User: A tryptophan sits in a loop of the target, the phage terminase small subunit from Xanthomonas campestris pv. translucens, facing a 71-residue minibinder.

Target: MVTKKKTSPSWIDVKAKLIDVDRAGLLDLLQDLYAASKDNQAFLHARFRLGGDVLKPYKTTIDRWLWPDLCKRQDTSVPKAKKAIADYKKAAGTAEGLAELMVFYCEQAAGFSNDVGLDDEGHYAALARMFEQALNTVASLPPAQRPALRSRLNAVRKACHNIGYGVGDAMDDLLAAQPDNDRA

Starting binder: MDSDEDIKRFARELLELLEDYIKSDDDDNEFDNEEFRRRYRRIRRRNSGLSIESRHRIFRKVLKFIYKHFN

A model of the two together, with the target as the first chain:
């Protein structure tokens, strides 16, 4: 096995330091990391299913970056909203949690656009892609869990016909392409 | 076609909401972005006769005015 040197530290370097740390030391380090960052707290709460709504910090981030406070001159960021979903996927990544976050993403992106008429093709392209990912993830859920999430996605689709930019038509096509599970 | 009177009424209601929100203190947890969204939704319902295109145009104009005349 050939180890490769890097110009900056990476996980390999951290792992090398951790190998000599005993269990008590590792728990102390984890406690320090938990105290140091709300993101690390959200991660561990999601990983271990601690508390009532482990999705809330991830939804807060999605909401901040897709439906910002314009009076505070906050902007949107598709990458930062998507990162919240990626972070949840790393922490716990249950199909149910991912479906909820993807549907919430779609709801917030469409709601903001409906309020202010955002002229940003990247925003709408990302919304259409997330709508497809949400449909696919919902289709992977047990059948009893699908109707509520599909109803919310259908409401997003209907709202997007008011927005323009072809997003509503794209969502119609994506929904029509889904397996015919609604009839079961 | 939206009338000038309908447009002016919506713009006035929106301007009042935005001014109230901007003038609220930083420690006013009662008037956050979610409360703004709730109040804006009520304004939309009261003005449901306006087209979405007019509403978006007016929103952008009022927001630009607010940005120019407040911090």
């Amino acid at each position: 096995m050939v180890t490769k040197k890097k110009t900056s530290p990476s996980w390999i370097d951290v792992k090398a330091k951790l190998i000599d740390v005993d269990r008590a030391g590792l728990l102390d380090l984890l406690q320090d990391l938990y105290a140091a960052s709300k993101d690390n707290q959200a991660f561990l709460h999601a990983r271990f299913r601690l508390g009532g709504d482990v999705l809330k910090p991830y939804k807060t981030t999605i909401d901040r970056w897709l439906w910002p406070d314009l009076c505070k001159r906050q902007d949107t960021s598709v990458p930062k909203a998507k990162k919240a979903i990626a972070d949840y996927k790393k922490a716990a990544g249950t199909a149910e949690g991912l479906a909820e976050l993807m549907v919430f993403y779609c709801e917030q992106a469409a709601g903001f656009s409906n309020d202010v008429g955002l002229d940003d093709e990247g925003h709408y392209a990302a919304l259409a892609r997330m709508f497809e990912q949400a449909l696919n993830t919902v289709a992977s859920l047990p059948p009893a869990q699908r109707p509520a999430l599909r109803s919310r996605l259908n409401a997003v689709r209907k709202a997007c016909h008011n927005i323009g930019y072809g997003v509503g038509d794209a969502m119609d096509d994506l929904l029509a392409a889904q397996p015919d599970n609604d009839r079961a | 076609m939206d009338s000038d009177e309908d447009i002016k009424r919506f713009a006035r209601e929106l301007l009042e909401l935005l001014e109230d929100y901007i003038k609220s203190d930083d420690d006013d947890n009662e008037f956050d972005n979610e409360e703004f969204r709730r109040r804006y939704r009520r304004i939309r319902r009261r003005n449901s006769g306006l087209s979405i295109e007019s509403r978006h145009r007016i929103f952008r104009k009022v927001l630009k005015f607010i940005y120019k005349h407040f911090n």

What surrounds it?

Reply: That residue, Trp67, shares its loop with Asp69, Leu70, Cys71 and Arg73. The site also includes the target's Asp63 and its stretch from Ser113 to Gly117. All structures and outcomes here are computed, not measured in a laboratory.

User: The first round is Arg60Tyr + Tyr67Leu. Claim: this variant and the start have about equal predicted affinity. True or false?

Reply: False; the variant is predicted to bind better. Both replacements are in helix 3. Tyr60 trades arginine's hydrogen bond to the target's Val116 backbone for one to Gly117, and rests against Leu70 and Val116. Leu67 gives up hydrogen bonds but packs against the target's Cys71 and Arg73. Added nonpolar contact may explain the gain, and both carry forward.

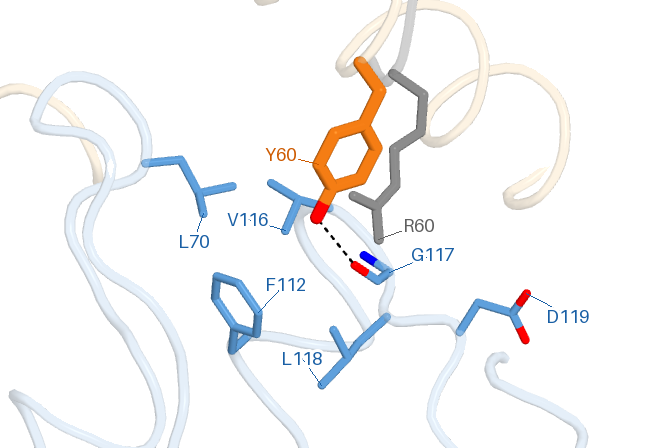
Arg60Tyr near target Leu70, Val116 and Gly117, with old side chain gray, new orange and target residues blue. The close-ups each come from a single predicted structure, whose polar contacts are dashed; the text follows the consensus of the predictions, so the two can differ.

User: Does Tyr40Ser + Ile52Leu outperform the best design so far?

Reply: No, it is predicted to underperform badly. In helix 2, Tyr40 lies against the target's Asp115 and hydrogen-bonds to its backbone; the small serine bonds to Glu121 instead, in a different pose. In helix 3, Leu52 loses isoleucine's contacts with the target's Asn114 and Asn162.

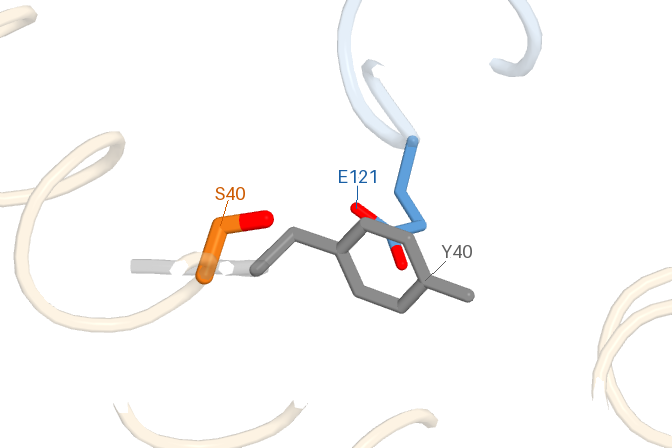
Tyr40Ser with target Glu121, the old binder laid onto the new pose.

User: True or false: Tyr60Asp + Leu63Phe would boost affinity.

Reply: False; predicted affinity drops sharply, and no reliable pose emerges. Aspartate puts charge where the ring meets the target's Leu70 and Val116. Phenylalanine, also in helix 3, may crowd the target's Leu70 and Cys71, which Leu63 touches.

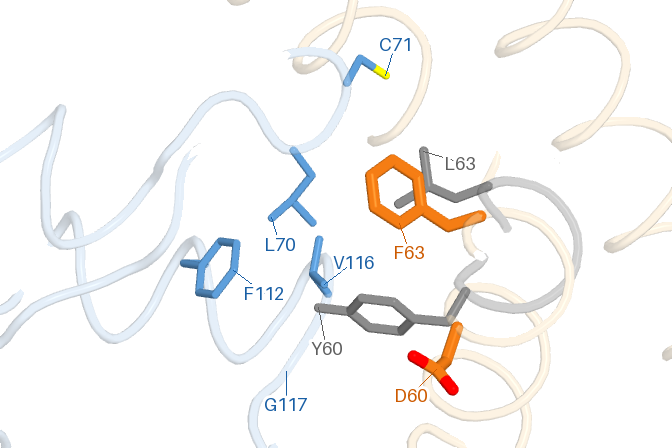
Tyr60Asp and Leu63Phe near target Leu70, Cys71 and Val116.

User: Does Arg44Val + His56Thr favour binding or disfavour it?

Reply: The prediction disfavours it. Val44, in helix 2, loses the salt bridge to the target's Asp115, although binder Arg41 picks one up. Thr56, in helix 3, hydrogen-bonds to the target's Val116 backbone, whereas histidine reaches those of Ser113 and Asn114. Either loss could matter.

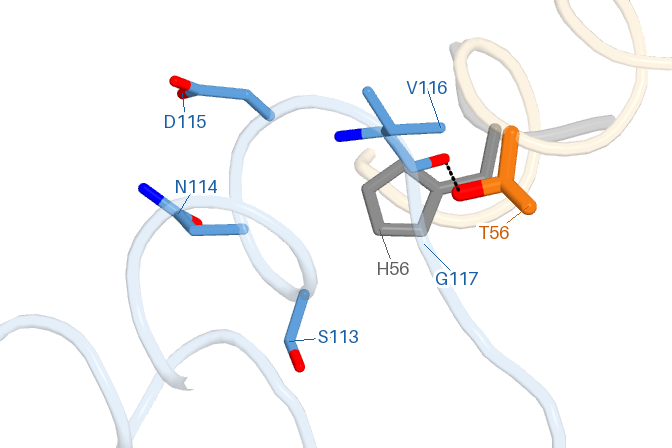
His56Thr beside target Ser113 through Gly117.

User: With His56Leu + Phe59Tyr, is binding tightened or loosened?

Reply: Greatly loosened, by the look of the prediction, which leaves the binder's placement uncertain. Leucine cannot make histidine's side-chain hydrogen bonds. Tyr59, in helix 3, adds a hydroxyl where phenylalanine meets the target's nonpolar Leu70 and Val116.

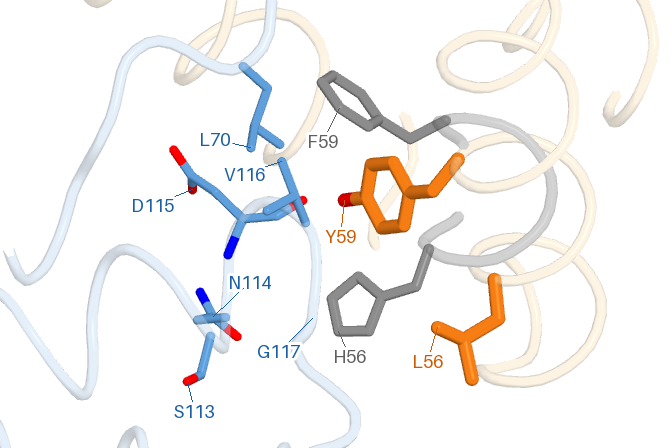
His56Leu and Phe59Tyr near target Leu70, Asn114 and Val116.

User: Is binding lower or higher after Ile22Trp + Leu67Phe?

Reply: Much lower, as modelled. Trp22, in helix 1, still touches the target's Cys71, and Phe67 still touches Cys71 and Arg73. However, binder Tyr60 loses contact with Leu70, and Leu63 with Cys71, so the larger rings may disturb neighbouring packing.

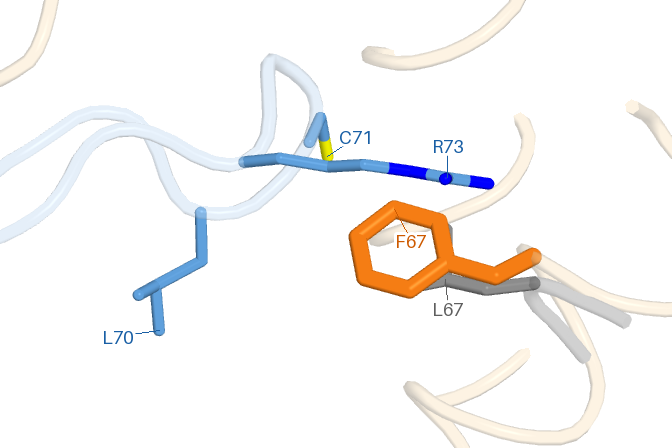
Leu67Phe beside target Leu70, Cys71 and Arg73.

User: Claim: Arg37Leu + Asn71Asp binds about as well as the best design so far. True or false?

Reply: False; it is predicted to bind far worse, without a dependable pose. Arg37, in helix 2, forms a salt bridge with the target's Asp63 and lies against Trp67; leucine cannot supply that charge. The binder's terminal loop residue, Asn71, only grazes the target's Arg73, making position 37 the likelier cause.

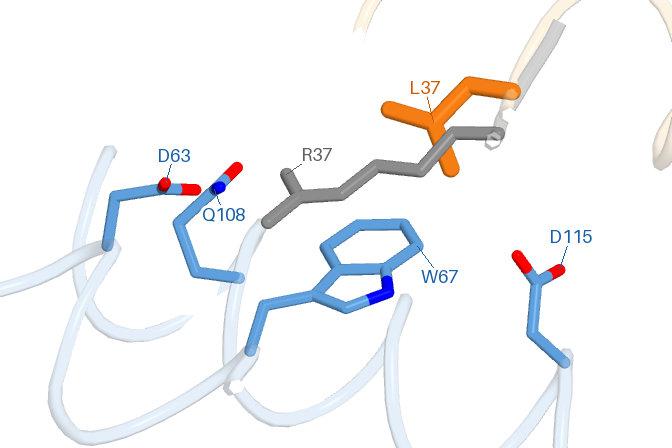
Arg37Leu near target Asp63 and Trp67.

User: Does Arg44Phe + Phe59Leu outperform the best design so far?

Reply: No, it falls far short in the prediction, with no convincing arrangement. Phe44 cannot pair with the charge on the target's Asp115, and Leu59 offers Leu70 and Val116 less surface than a ring.

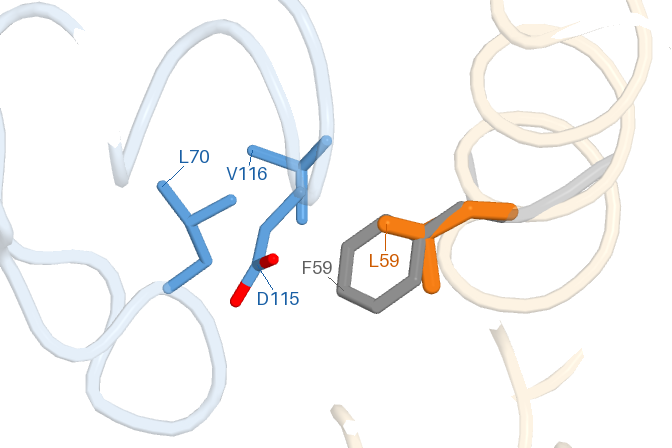
Phe59Leu near target Leu70 and Val116.

User: True or false: Tyr40Lys + His56Leu would boost affinity.

Reply: False; computed affinity plunges and the pose is unresolved. Lysine might seem suited to the target's Asp115, but it removes the ring resting there, while Leu56 again forfeits hydrogen bonds to the target backbone.

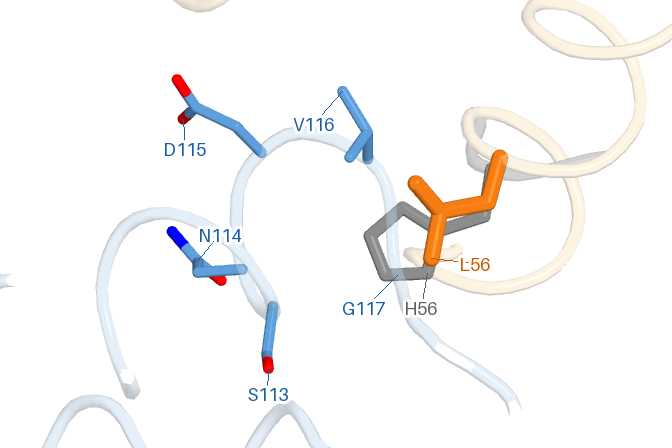
His56Leu beside target Ser113 through Gly117.

User: Does Arg41Ile + Leu67Glu favour binding or disfavour it?

Reply: It strongly disfavours predicted binding, leaving no trustworthy pose. Arg41, in helix 2, only brushes the target's Asp115, though its charge may help. Glu67 could in principle pair with the target's Arg73, but replaces nonpolar packing against Cys71.

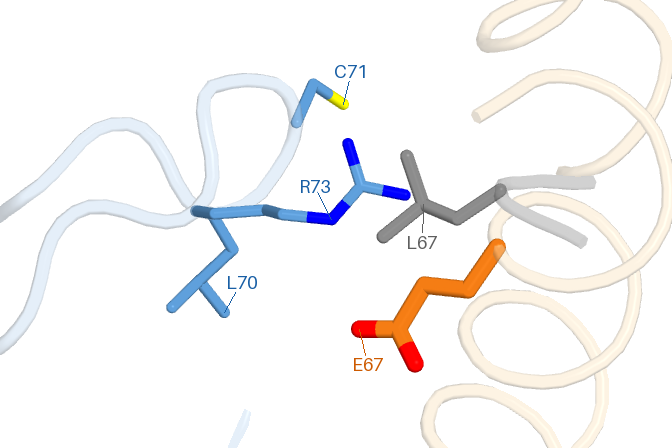
Leu67Glu near target Cys71 and Arg73.

User: With Ile22Gln + Arg41Tyr, is binding tightened or loosened?

Reply: Much loosened in the model, which cannot place the binder confidently. Glutamine makes the contact with the target's Cys71 polar, and tyrosine removes a positive charge near Asp115.

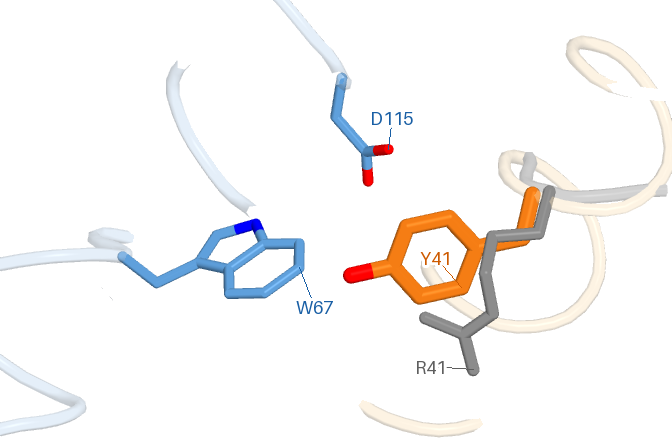
Arg41Tyr near target Trp67 and Asp115.

User: Is binding lower or higher after Arg37Trp + Tyr60Ile?

Reply: Predicted to be far lower, with the pose in doubt. Tryptophan cannot form a salt bridge with the target's Asp63, and isoleucine lacks the hydroxyl to reach Gly117. Nonpolar character alone seems insufficient for this pair.

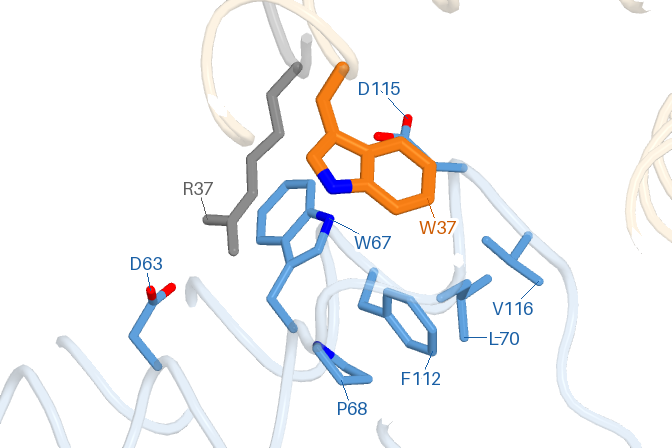
Arg37Trp near target Asp63 and Trp67.

User: Claim: Ile22Val + Ile52Val binds about as well as the best design so far. True or false?

Reply: True, about equally in the prediction. Val22 keeps the contact with the target's Cys71, while Val52 only skims Asn162. Slightly shorter branched side chains seem tolerated, but neither is carried forward.

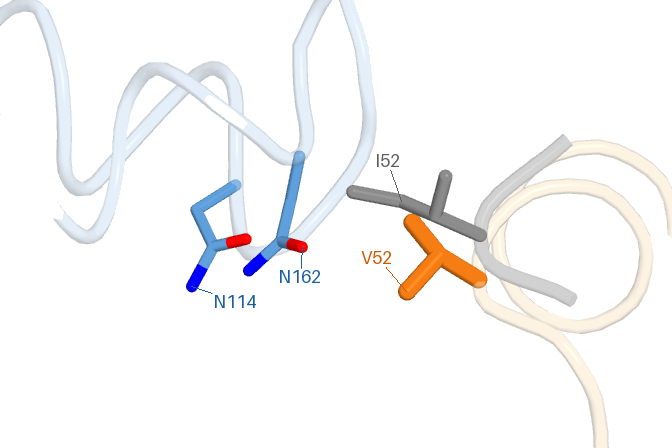
Ile52Val near target Asn114 and Asn162.

User: Does Asn33Phe + Ser54Thr outperform the best design so far?

Reply: Yes, it is predicted to outperform. In helix 2, Phe33 exchanges a hydrogen bond to the target's Asp69 for packing across Trp67, Pro68 and Asp69. Tryptophan and proline offer good surfaces for an aromatic ring. Position 54, in helix 3, makes no lasting target contact either way, so Phe33 is the likelier contributor, though it is not tested alone. Both carry forward.

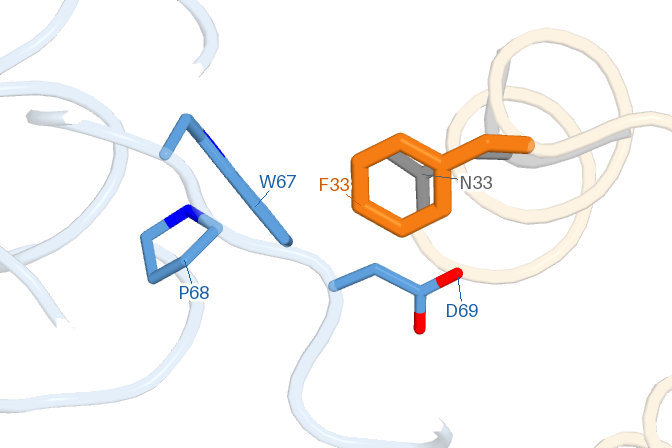
Asn33Phe beside target Trp67, Pro68 and Asp69.

User: True or false: Arg41His + Ile58Val would boost affinity.

Reply: False; expected affinity falls steeply, and no clear pose appears. Arg41 now forms a salt bridge with the target's Asp115, which a shorter, mostly neutral histidine is unlikely to keep. Ile58, in helix 3, has no steady contact with the target.

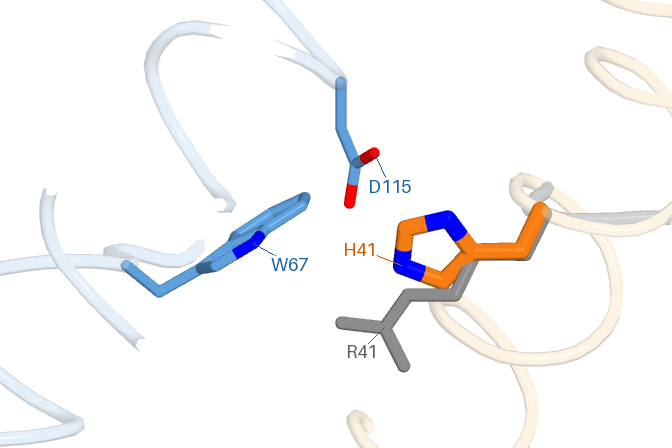
Arg41His near target Trp67 and Asp115.

User: Does Asp25Gln + Arg41His favour binding or disfavour it?

Reply: The model strongly disfavours it, again with uncertain placement. Asp25, in helix 1, has no consistent target contact. Since His41 recurs with a different partner, the lost bridge to the target's Asp115 is a plausible common cause.

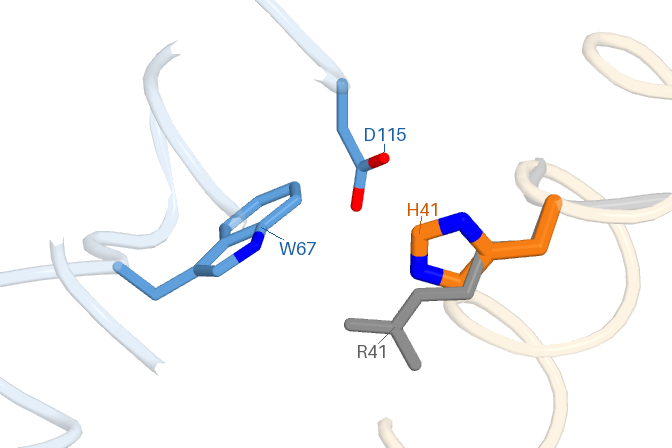
Arg41His with target Trp67 and Asp115.

User: With Ile52Trp + Asn71Val, is binding tightened or loosened?

Reply: Loosened, going by the prediction. Trp52 hydrogen-bonds to the target's Ser113 backbone and touches Asn114 and Ile163, but binder His56 loses its bonds to Ser113 and Asn114, bonding to Val116 instead. The bulky ring may displace it. Val71, like asparagine, hardly meets the target's Arg73.

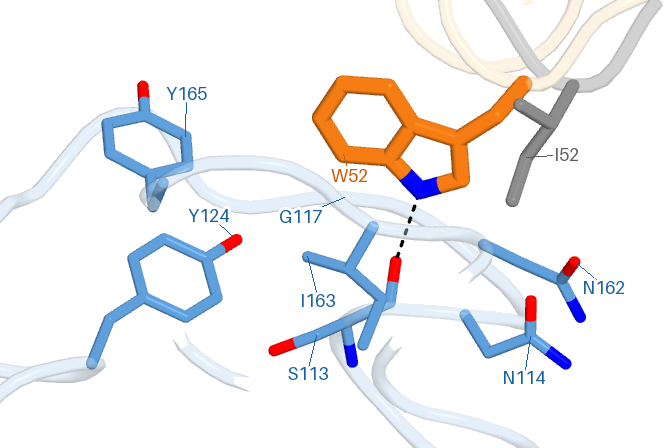
Ile52Trp near target Ser113, Asn114 and Ile163.

User: Is binding lower or higher after Arg37Lys + Leu67Ala?

Reply: Far lower, as computed. Lys37 preserves the contacts with the target's Asp63 and Trp67, while Ala67 no longer reaches Cys71 or Arg73. That points toward lost packing, without clearing lysine.

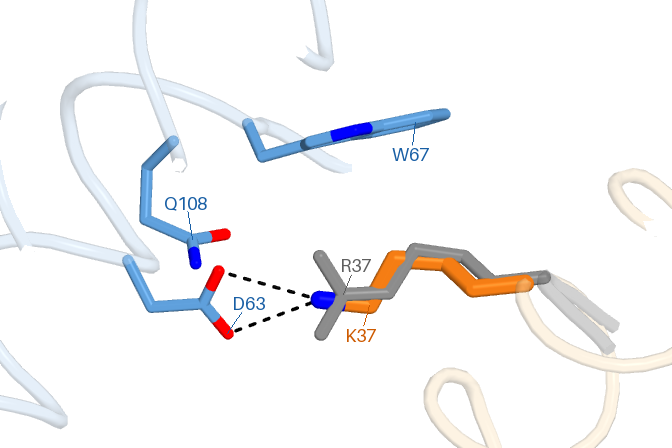
Arg37Lys near target Asp63 and Trp67.

User: Which design is best overall, and what does this target want?

Reply: The best carries Asn33Phe + Ser54Thr + Arg60Tyr + Tyr67Leu. It has a confidently modelled interface and is predicted to bind far better than the start.

Final binder: MDSDEDIKRFARELLELLEDYIKSDDDDNEFDFEEFRRRYRRIRRRNSGLSIETRHRIFYKVLKFILKHFN

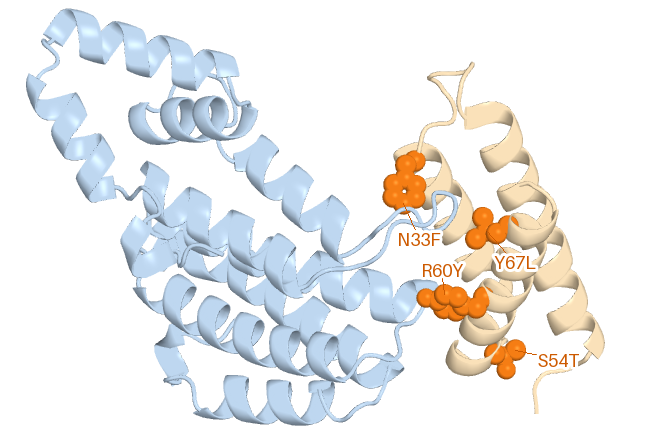
The final complex, target pale blue and binder pale orange, with changed side chains as orange spheres.

Reply: Replacements come in pairs, so individual preferences are inferred. The predictions favour aromatic rings at binder position 33, over the target's Trp67 and Pro68, and at 59 and 60, by Val116, with Tyr60 also reaching Leu70 and Gly117. Around the target's Cys71 they favour moderate aliphatic side chains: isoleucine or valine at 22, and leucine at 63 and 67.

They also favour binder Arg37 facing the target's Asp63, and Arg41, Arg44 and Tyr40 around Asp115. Binder His56 suits the target's Ser113 and Asn114 backbone, with isoleucine or valine nearby at 52. They weigh against removing those positive charges or backbone hydrogen bonds, putting acids at 60 or 67, shrinking 67 to alanine, and adding bulky rings at 22, 52, 63 or 67.